Biochemist: The target is Bro25 from Ascovirus: MDTVFKRYHFENMQDSDGEHFDFECTALRTTNGDVYLKLRDFSVLLGFDNITKAHSCIPKNCKISWWRLKKKLDTEFDCGISSKKAPTASTLFVDDIGLITLTMFLQERRGCKYANFICRHAIPSIRFDRVPGVSISYSDEVLRDGYVYVSTNNEYSRNNIYLIDVSFDPDHSLSTLNKAHAYDELHCVKSYNVGDYCVEAGSLLSEVLKSYRIKGDFYKLGKKEMKLISDTLCNIENMNVIKTDDEGDS

The starting design is a 63-residue minibinder: MKRKIKRKFILKFFMLVMLYELLGGDKEIYRAIENILKIFKEEFNNDKIYKRLKKVLEELKKS

Structure prediction before any mutation:
């Protein structure tokens, strides 16, 4: 499925009191079905007096600036967005999980009459926009597993330097990187199957580890940090293979 | 679709757990983890993954 980036118009929706409203938002749906929503559009709906307060209520790993999002999707992102309608580089987007989390937080604290609309209508409508009935060939491409992989070489290892990146094929990616090396090639220390969301996993991991970044995808990581990364990625891998009653029926 | 959505929740959950541990127990991050787990329970009632994630959250509170 292609990337969809557009302004959505929801007309004649109902809040929890049965009152009707209209709502517009800018959203991006990736080829993997990931949803990113422009935070400013929702800050007004959710009753924030400014976007900074909405921003502070959302975990850092659930939000991303437009320039970073565009960079993450650069090779797969070619939509006919006019430059006059494009978001600015610093414009914040929240992913669907971050918006759900914020909405539920507000529901607990002071109530949110738009919670059902956001969680049950808007996000699914964006996620499934222009998705026909499942095509086996198309769905197979979207559903393949991806990996987070950790690499180093002799010199880097002596200095606690590790490459942490994502790939659908770590061996090929590493071979490509090593074409520029005469010797002391990078080797994979470990890879972790993180499922369908490897690009998101890479983006989140990069944000979580940013204080350890040297340059690009290279990090200076001690034994404590490496153990935590390994344990976390193992947990994701192990949880992704657990079968549940609902999954056996499809 | 349900499997893909579950995997996205699992990913977000553990990335917040990692962040919580790296920052030494930030209360705002702990609350965000709780909220994700609550949404998971509401979306996937009686799922055995929920029980495992809840156990991870309980262990974080002890540390």
């Amino acid at each position: 499925m292609d990337t969809v980036f557009k302004r959505y118009h929801f007309e004649n929706m109902q809040d929890s009191d049965g009152e009707h409203f209209d709502f517009e938002c800018t959203a991006l749906r990736t080829t993997n079905g990931d949803v990113y929503l422009k935070l400013r559009d929702f800050s007004v709906l959710l009753g924030f007096d400014n976007i900074t307060k909405a921003h502070s209520c959302i975990p850092k790993n659930c939000k991303i600036s437009w320039w970073r999002l565009k960079k993450k999707l650069d090779t797969e992102f070619d939509c006919g967005i006019s430059s006059k309608k494009a978001p600015t580089a610093s414009t914040l987007f929240v992913d669907d999980i971050g918006l759900i989390t914020l909405t539920m937080f507000l529901q607990e604290r002071r109530g949110c009459k738009y919670a059902n609309f956001i969680c049950r209508h808007a996000i699914p409508s964006i996620r499934f926009d222009r998705v026909p009935g499942v095509s086996i060939s198309y769905s197979d491409e979207v559903l393949r597993d991806g990996y987070v992989y950790v690499s180093t070489n002799n010199e880097y290892s002596r200095n606690n330097i590790y490459l942490i990146d994502v790939s659908f094929d770590p061996d090929h990616s590493l071979s490509t990187l090593n074409k520029a090396h005469a010797y002391d090639e990078l080797h994979c220390v470990k890879s972790y199957n993180v499922g369908d969301y490897c690009v998101e996993a890479g983006s989140l991991l990069s944000e979580v580890l940013k204080s350890y970044r040297i340059k690009g995808d290279f990090y200076k990581l001690g034994k404590k940090e490496m153990k935590l990364i390994s344990d976390t990625l193992c947990n994701i891998e192990n949880m992704n293979v657990i079968k549940t009653d609902d999954e056996g029926d499809s | 679709m349900k499997r893909k959505i579950k995997r996205k929740f699992i990913l977000k959950f553990f990335m917040l757990v990692m962040l919580y541990e790296l920052l030494g127990g930030d209360k705002e991050i702990y609350r965000a983890i709780e909220n994700i787990l609550k949404i998971f329970k509401e979306e996937f009632n009686n799922d055995k993954i929920y029980k495992r994630l809840k156990k991870v959250l309980e262990e974080l509170k002890k540390s």

How does it sit?

Structural biologist: All structures and binding effects here are computed, with none tested experimentally. Binder helix 1 lays L11, F14, M15, M18, L19 and L22 along a largely hydrophobic target surface including L204, V208, L228 and I236. Its basic N-terminal end meets acidic target loops, while helix 3 covers target M239 and I242.

Biochemist: The first round mutates the binder with F14W+E21K. Better, worse or tie?

Structural biologist: F14 rests on target N235, I236 and M239, and E21 on target L228. Better, by prediction, so both carry forward. The new residues keep those partners. Tryptophan may cover its patch more fully, but neither mutation is tried alone.

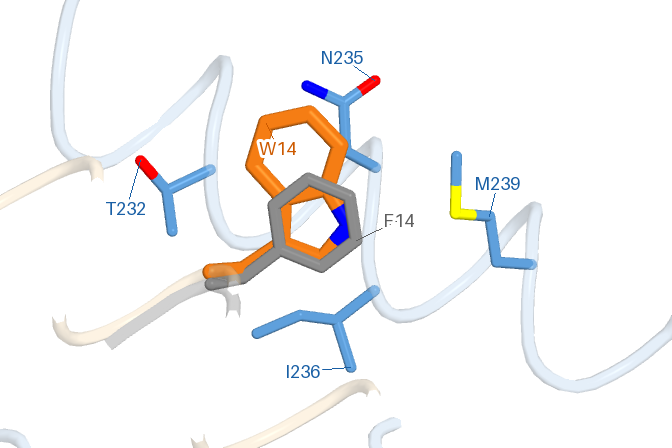
F14W beside target N235, I236 and M239, with the old side chain gray, the new orange and target residues blue. Throughout, dashed lines are the polar contacts of just the one model drawn; the text follows the consensus of the predictions, so the two can differ.

Biochemist: Does R3K+L19F retain, exceed or fall short of the binding of the best design so far?

Structural biologist: R3 touches target E247, and L19 target V208. Predicted binding falls far short. Both contacts persist, leaving the loss unexplained.

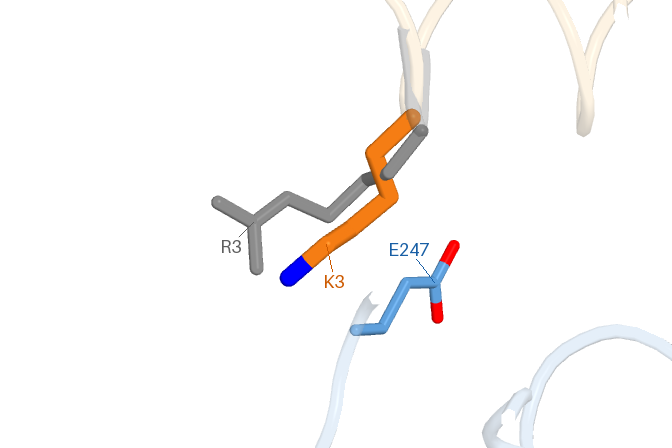
R3K near target E247, with the old binder laid onto the new pose.

Biochemist: Which way does binding move with R7N+L19I?

Structural biologist: R7 forms a salt bridge with target D196 and hydrogen-bonds to the target's N240 backbone; L19 meets target V208. Sharply downward, as modeled. I19 keeps its partner and N7 bonds to the target's V241 backbone, but the bridge disappears and the pose shifts. Losing arginine's charge and reach probably hurts.

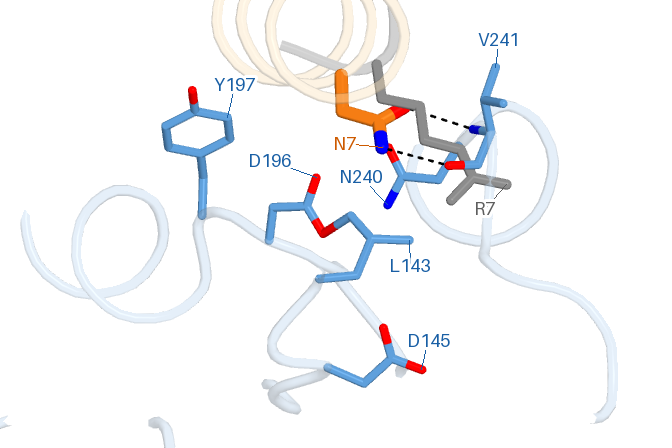
R7N among target D196, N240 and V241.

Biochemist: Does K4R+E43I enhance binding?

Structural biologist: K4 only grazes target L143, D196 and Y197; E43, on helix 2, has no stable partner. Yes, predicted binding improves, and both are kept. R4 lies against target Y197 and bridges to target D196, while I43 makes no consistent contact here. The added charge pair is a plausible cause, though not isolated.

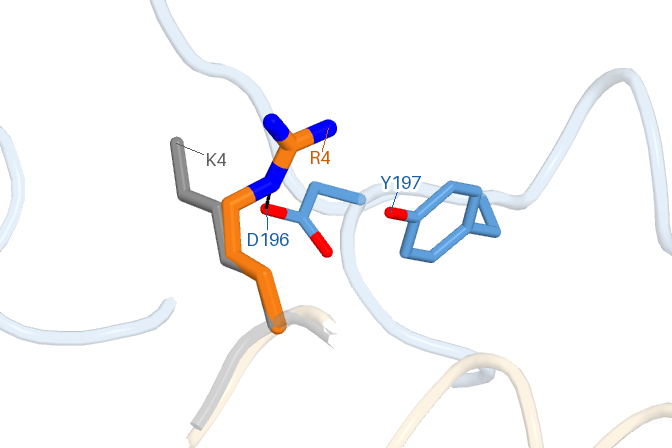
K4R beside target D196 and Y197, with the old binder superimposed on the new pose.

Biochemist: Verdict on K8M+F40H?

Structural biologist: K8 leans on target Y197; F40, on helix 2, lacks a regular contact. Beneficial in the prediction, so both stay. M8 keeps that tyrosine and H40 remains unengaged. The pose shifts, bringing binder M1 onto target M104 and A115, and binder K2 into a salt bridge with target E108. Methionine may suit the aromatic surface better, although either mutation could drive the shift.

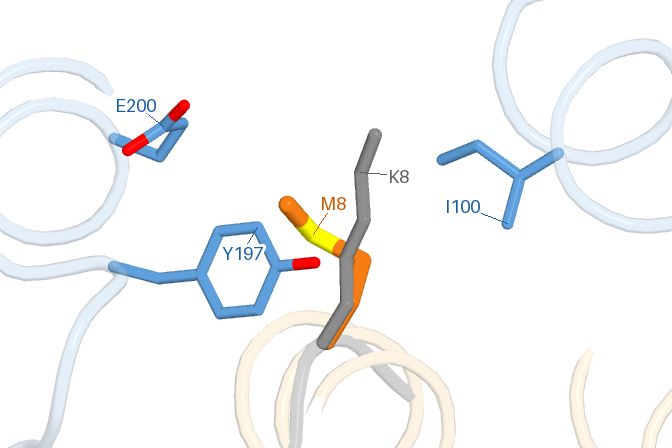
K8M near target I100, Y197 and E200, with the old binder overlaid on the new pose.

Biochemist: Would R7S+I39E count as affinity-maturing?

Structural biologist: R7 now bridges to target D145 and D196, and I39 nestles against target P59, N61, C62 and I97. No, predicted affinity erodes badly. The binder shifts, S7 hydrogen-bonds to target K243 but has neither bridge, and E39 disengages. Lost charge pairing and lost nonpolar packing could both contribute.

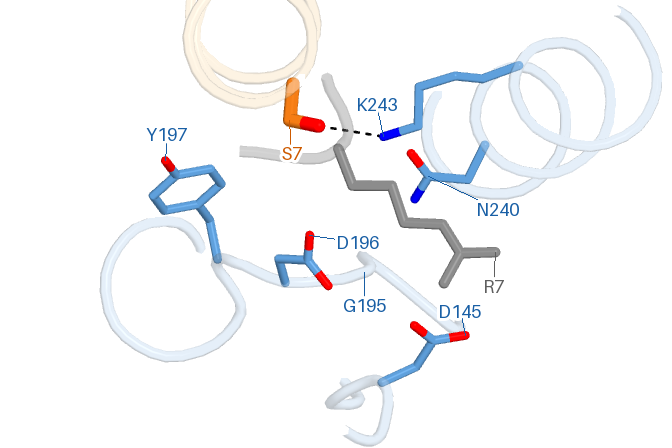
R7S among target D145, D196, Y197 and K243.

Biochemist: How would you tag M1S+R52K: better, worse or tie?

Structural biologist: M1 touches target M104, Q107 and A115; R52, on helix 3, touches target M239 and I242. A predicted tie, so neither is adopted. K52 keeps both partners, while S1 lets go and binder K2 loses its bridge, suggesting that the tip's contacts add little.

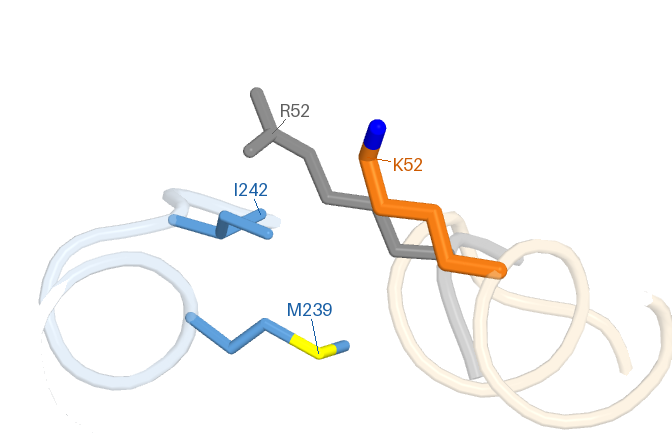
R52K against target M239 and I242.

Biochemist: Does I5E+M8K match, exceed or fall short of the best design so far?

Structural biologist: I5 sits on target I100 and M104, and M8 on target Y197. Its computed binding falls far short. K8 still reaches the tyrosine, but E5 leaves its patch and the pose moves. A carboxylate probably suits those greasy neighbors poorly, though restoring lysine may also cost something.

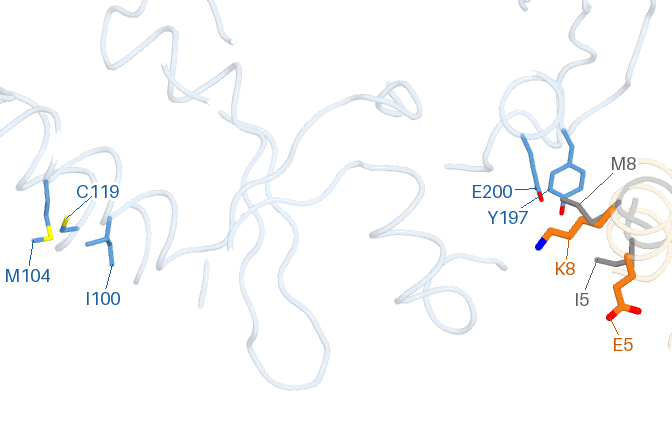
I5E and M8K near target I100, M104 and Y197.

Biochemist: In which direction does K2R+R7F take binding?

Structural biologist: K2 meets target M104 and E108; R7 holds target D145, D196, Y197 and N240. Steeply downward, by prediction. In a shifted pose, R2 has no lasting partner and F7 rests on target Y197 and K243. A ring cannot replace the salt bridges, which likely explains much of the loss.

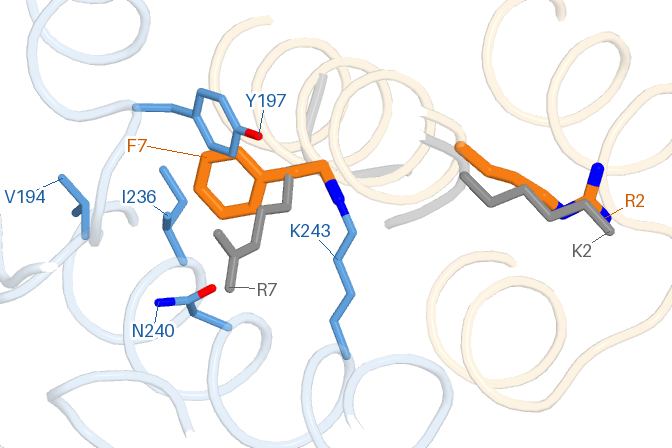
R7F and K2R with target Y197, N240 and K243, the old binder laid onto the new pose.

Biochemist: Is binding enhanced by M18Y+I49N?

Structural biologist: M18 fits among target L205, V208, L228, I229 and T232; I49 covers target I242 and T244. No, expected binding drops greatly. The binder cannot be placed reliably, so its new contacts are unknown. Rigid tyrosine may crowd a pocket suited to flexible methionine, and asparagine may weaken helix 3's packing.

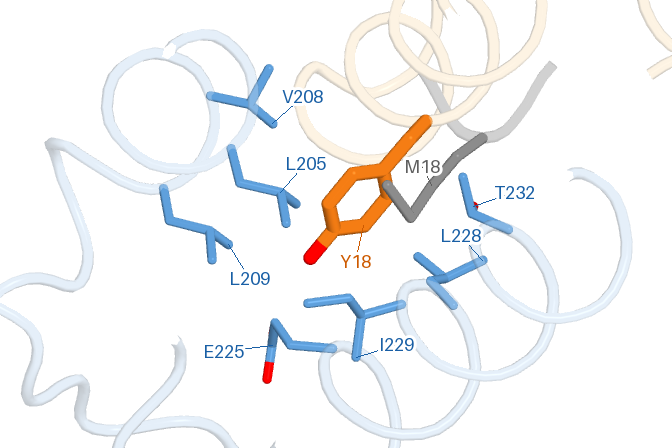
M18Y with target L205, V208, L228, I229 and T232.

Biochemist: Your verdict on R3Y+D47E?

Structural biologist: R3 contacts target E247; D47, in a loop, touches target T244 near the like-charged target D246. Strongly detrimental, as modeled. Y3 adds a hydrogen bond to the target's K243 backbone, but E47 detaches, and binder K6 and K12 lose their bonds to target T244 and D96. Those losses may outweigh the gain.

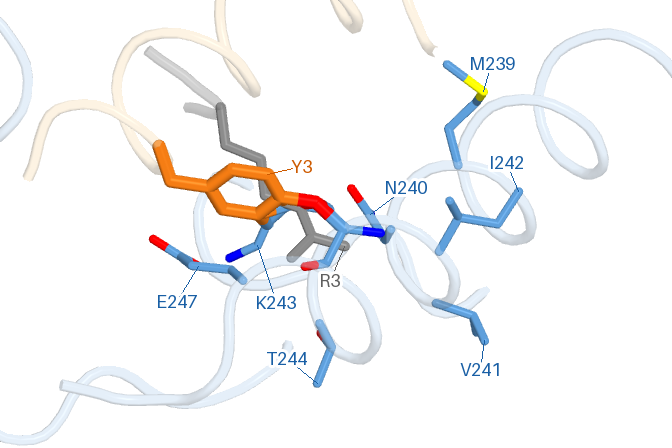
R3Y beside target K243, T244 and E247.

Biochemist: Would R7S+W14Y mature affinity?

Structural biologist: R7 pairs with target D145 and D196; W14 covers target N235, I236 and M239. No, computed affinity falls steeply. Y14 keeps those neighbors, and S7 hydrogen-bonds to target N240 and K243. Neutral hydrogen bonds again seem a poor substitute for the bridges, though the smaller ring may share the blame.

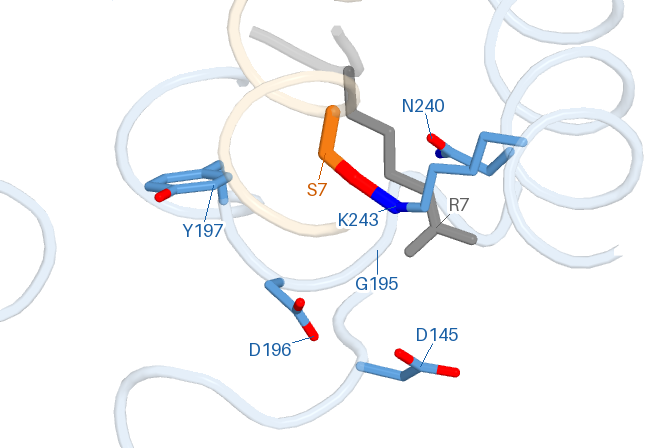
R7S near target D145, D196, N240 and K243.

Biochemist: Better, worse or tie for L11K+L19A?

Structural biologist: L11 lies against target E200, A201 and L204, and L19 against target V208. Far worse, by prediction. A19 keeps its partner, but the pose shifts and K11 turns toward target D196 and N240. Its new salt bridge and hydrogen bonds apparently cannot repay the loss of both leucines.

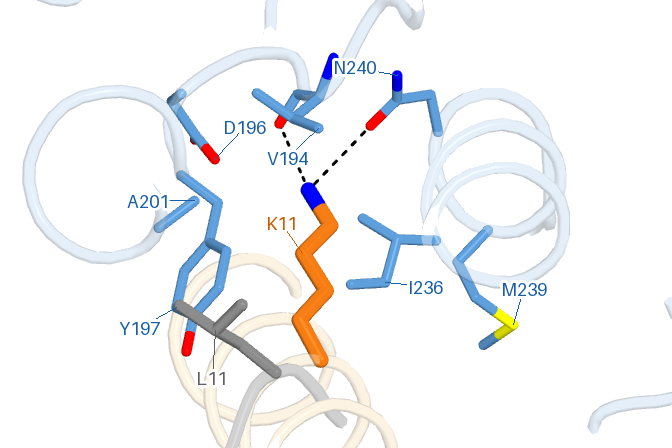
L11K among target V194, D196, Y197 and N240.

Biochemist: Does I10K+K48R retain, exceed or fall short of the current binding?

Structural biologist: I10 contacts target I236 and M239, and K48 target I242. It is predicted to fall far short. K10 bonds to the target's M239 backbone but leaves target I236, and R48 loses its hold. Putting a charge on that nonpolar patch is probably costly.

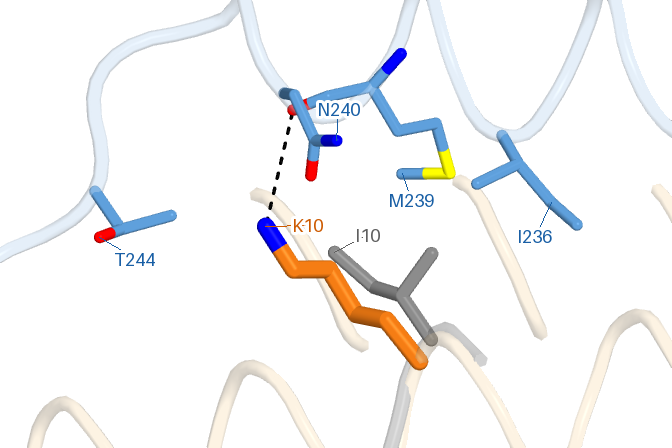
I10K beside target I236 and M239.

Biochemist: Any change in binding, up or down, with M1I+M15V?

Structural biologist: M1 meets target M104, Q107 and A115; M15 meets target L204 and L205. No clear change is predicted, so the best design so far stands. I1 keeps target M104 and Q107, while V15 touches target L204 and V208. Both sites seem to tolerate another hydrophobic residue.

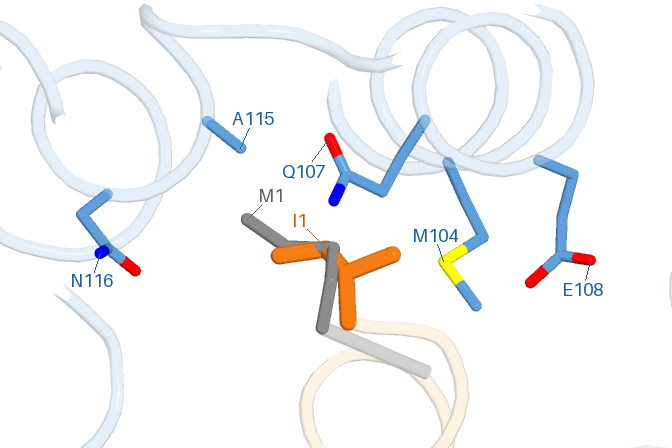
M1I near target M104, Q107 and A115.

Biochemist: Which design is best overall?

Structural biologist: The one carrying K4R+K8M+F14W+E21K+F40H+E43I: MKRRIKRMFILKFWMLVMLYKLLGGDKEIYRAIENILKIHKEIFNNDKIYKRLKKVLEELKKS

It is predicted to bind far better than the start, through a confidently modeled interface in which binder I43 now touches target T101.

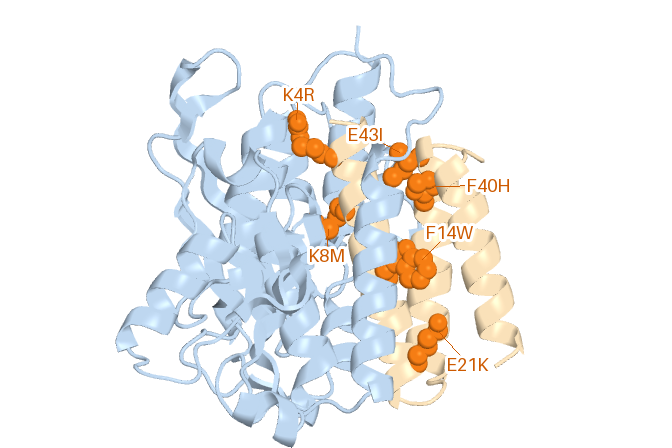
The final complex, with the target pale blue, the binder pale orange and side chains that differ from the start as orange spheres.

Biochemist: So what does this target want from a binder?

Structural biologist: The predictions favor a helix combining charge pairing with a long hydrophobic face, though paired mutations make each assignment an inference. They favor arginine at binder positions 4 and 7, facing target D196 and, for position 7, target D145. Every round replacing R7 fares far worse.

They also favor nonpolar side chains at binder positions 5, 8, 10, 11 and 39, tryptophan at 14, methionine at 18, leucine at 19 and isoleucine at 49. Positions 1, 15 and 52 look more forgiving. They argue against putting charges on the hydrophobic patches, placing a bulky ring at 18, or trading established salt bridges and packing for new hydrogen bonds.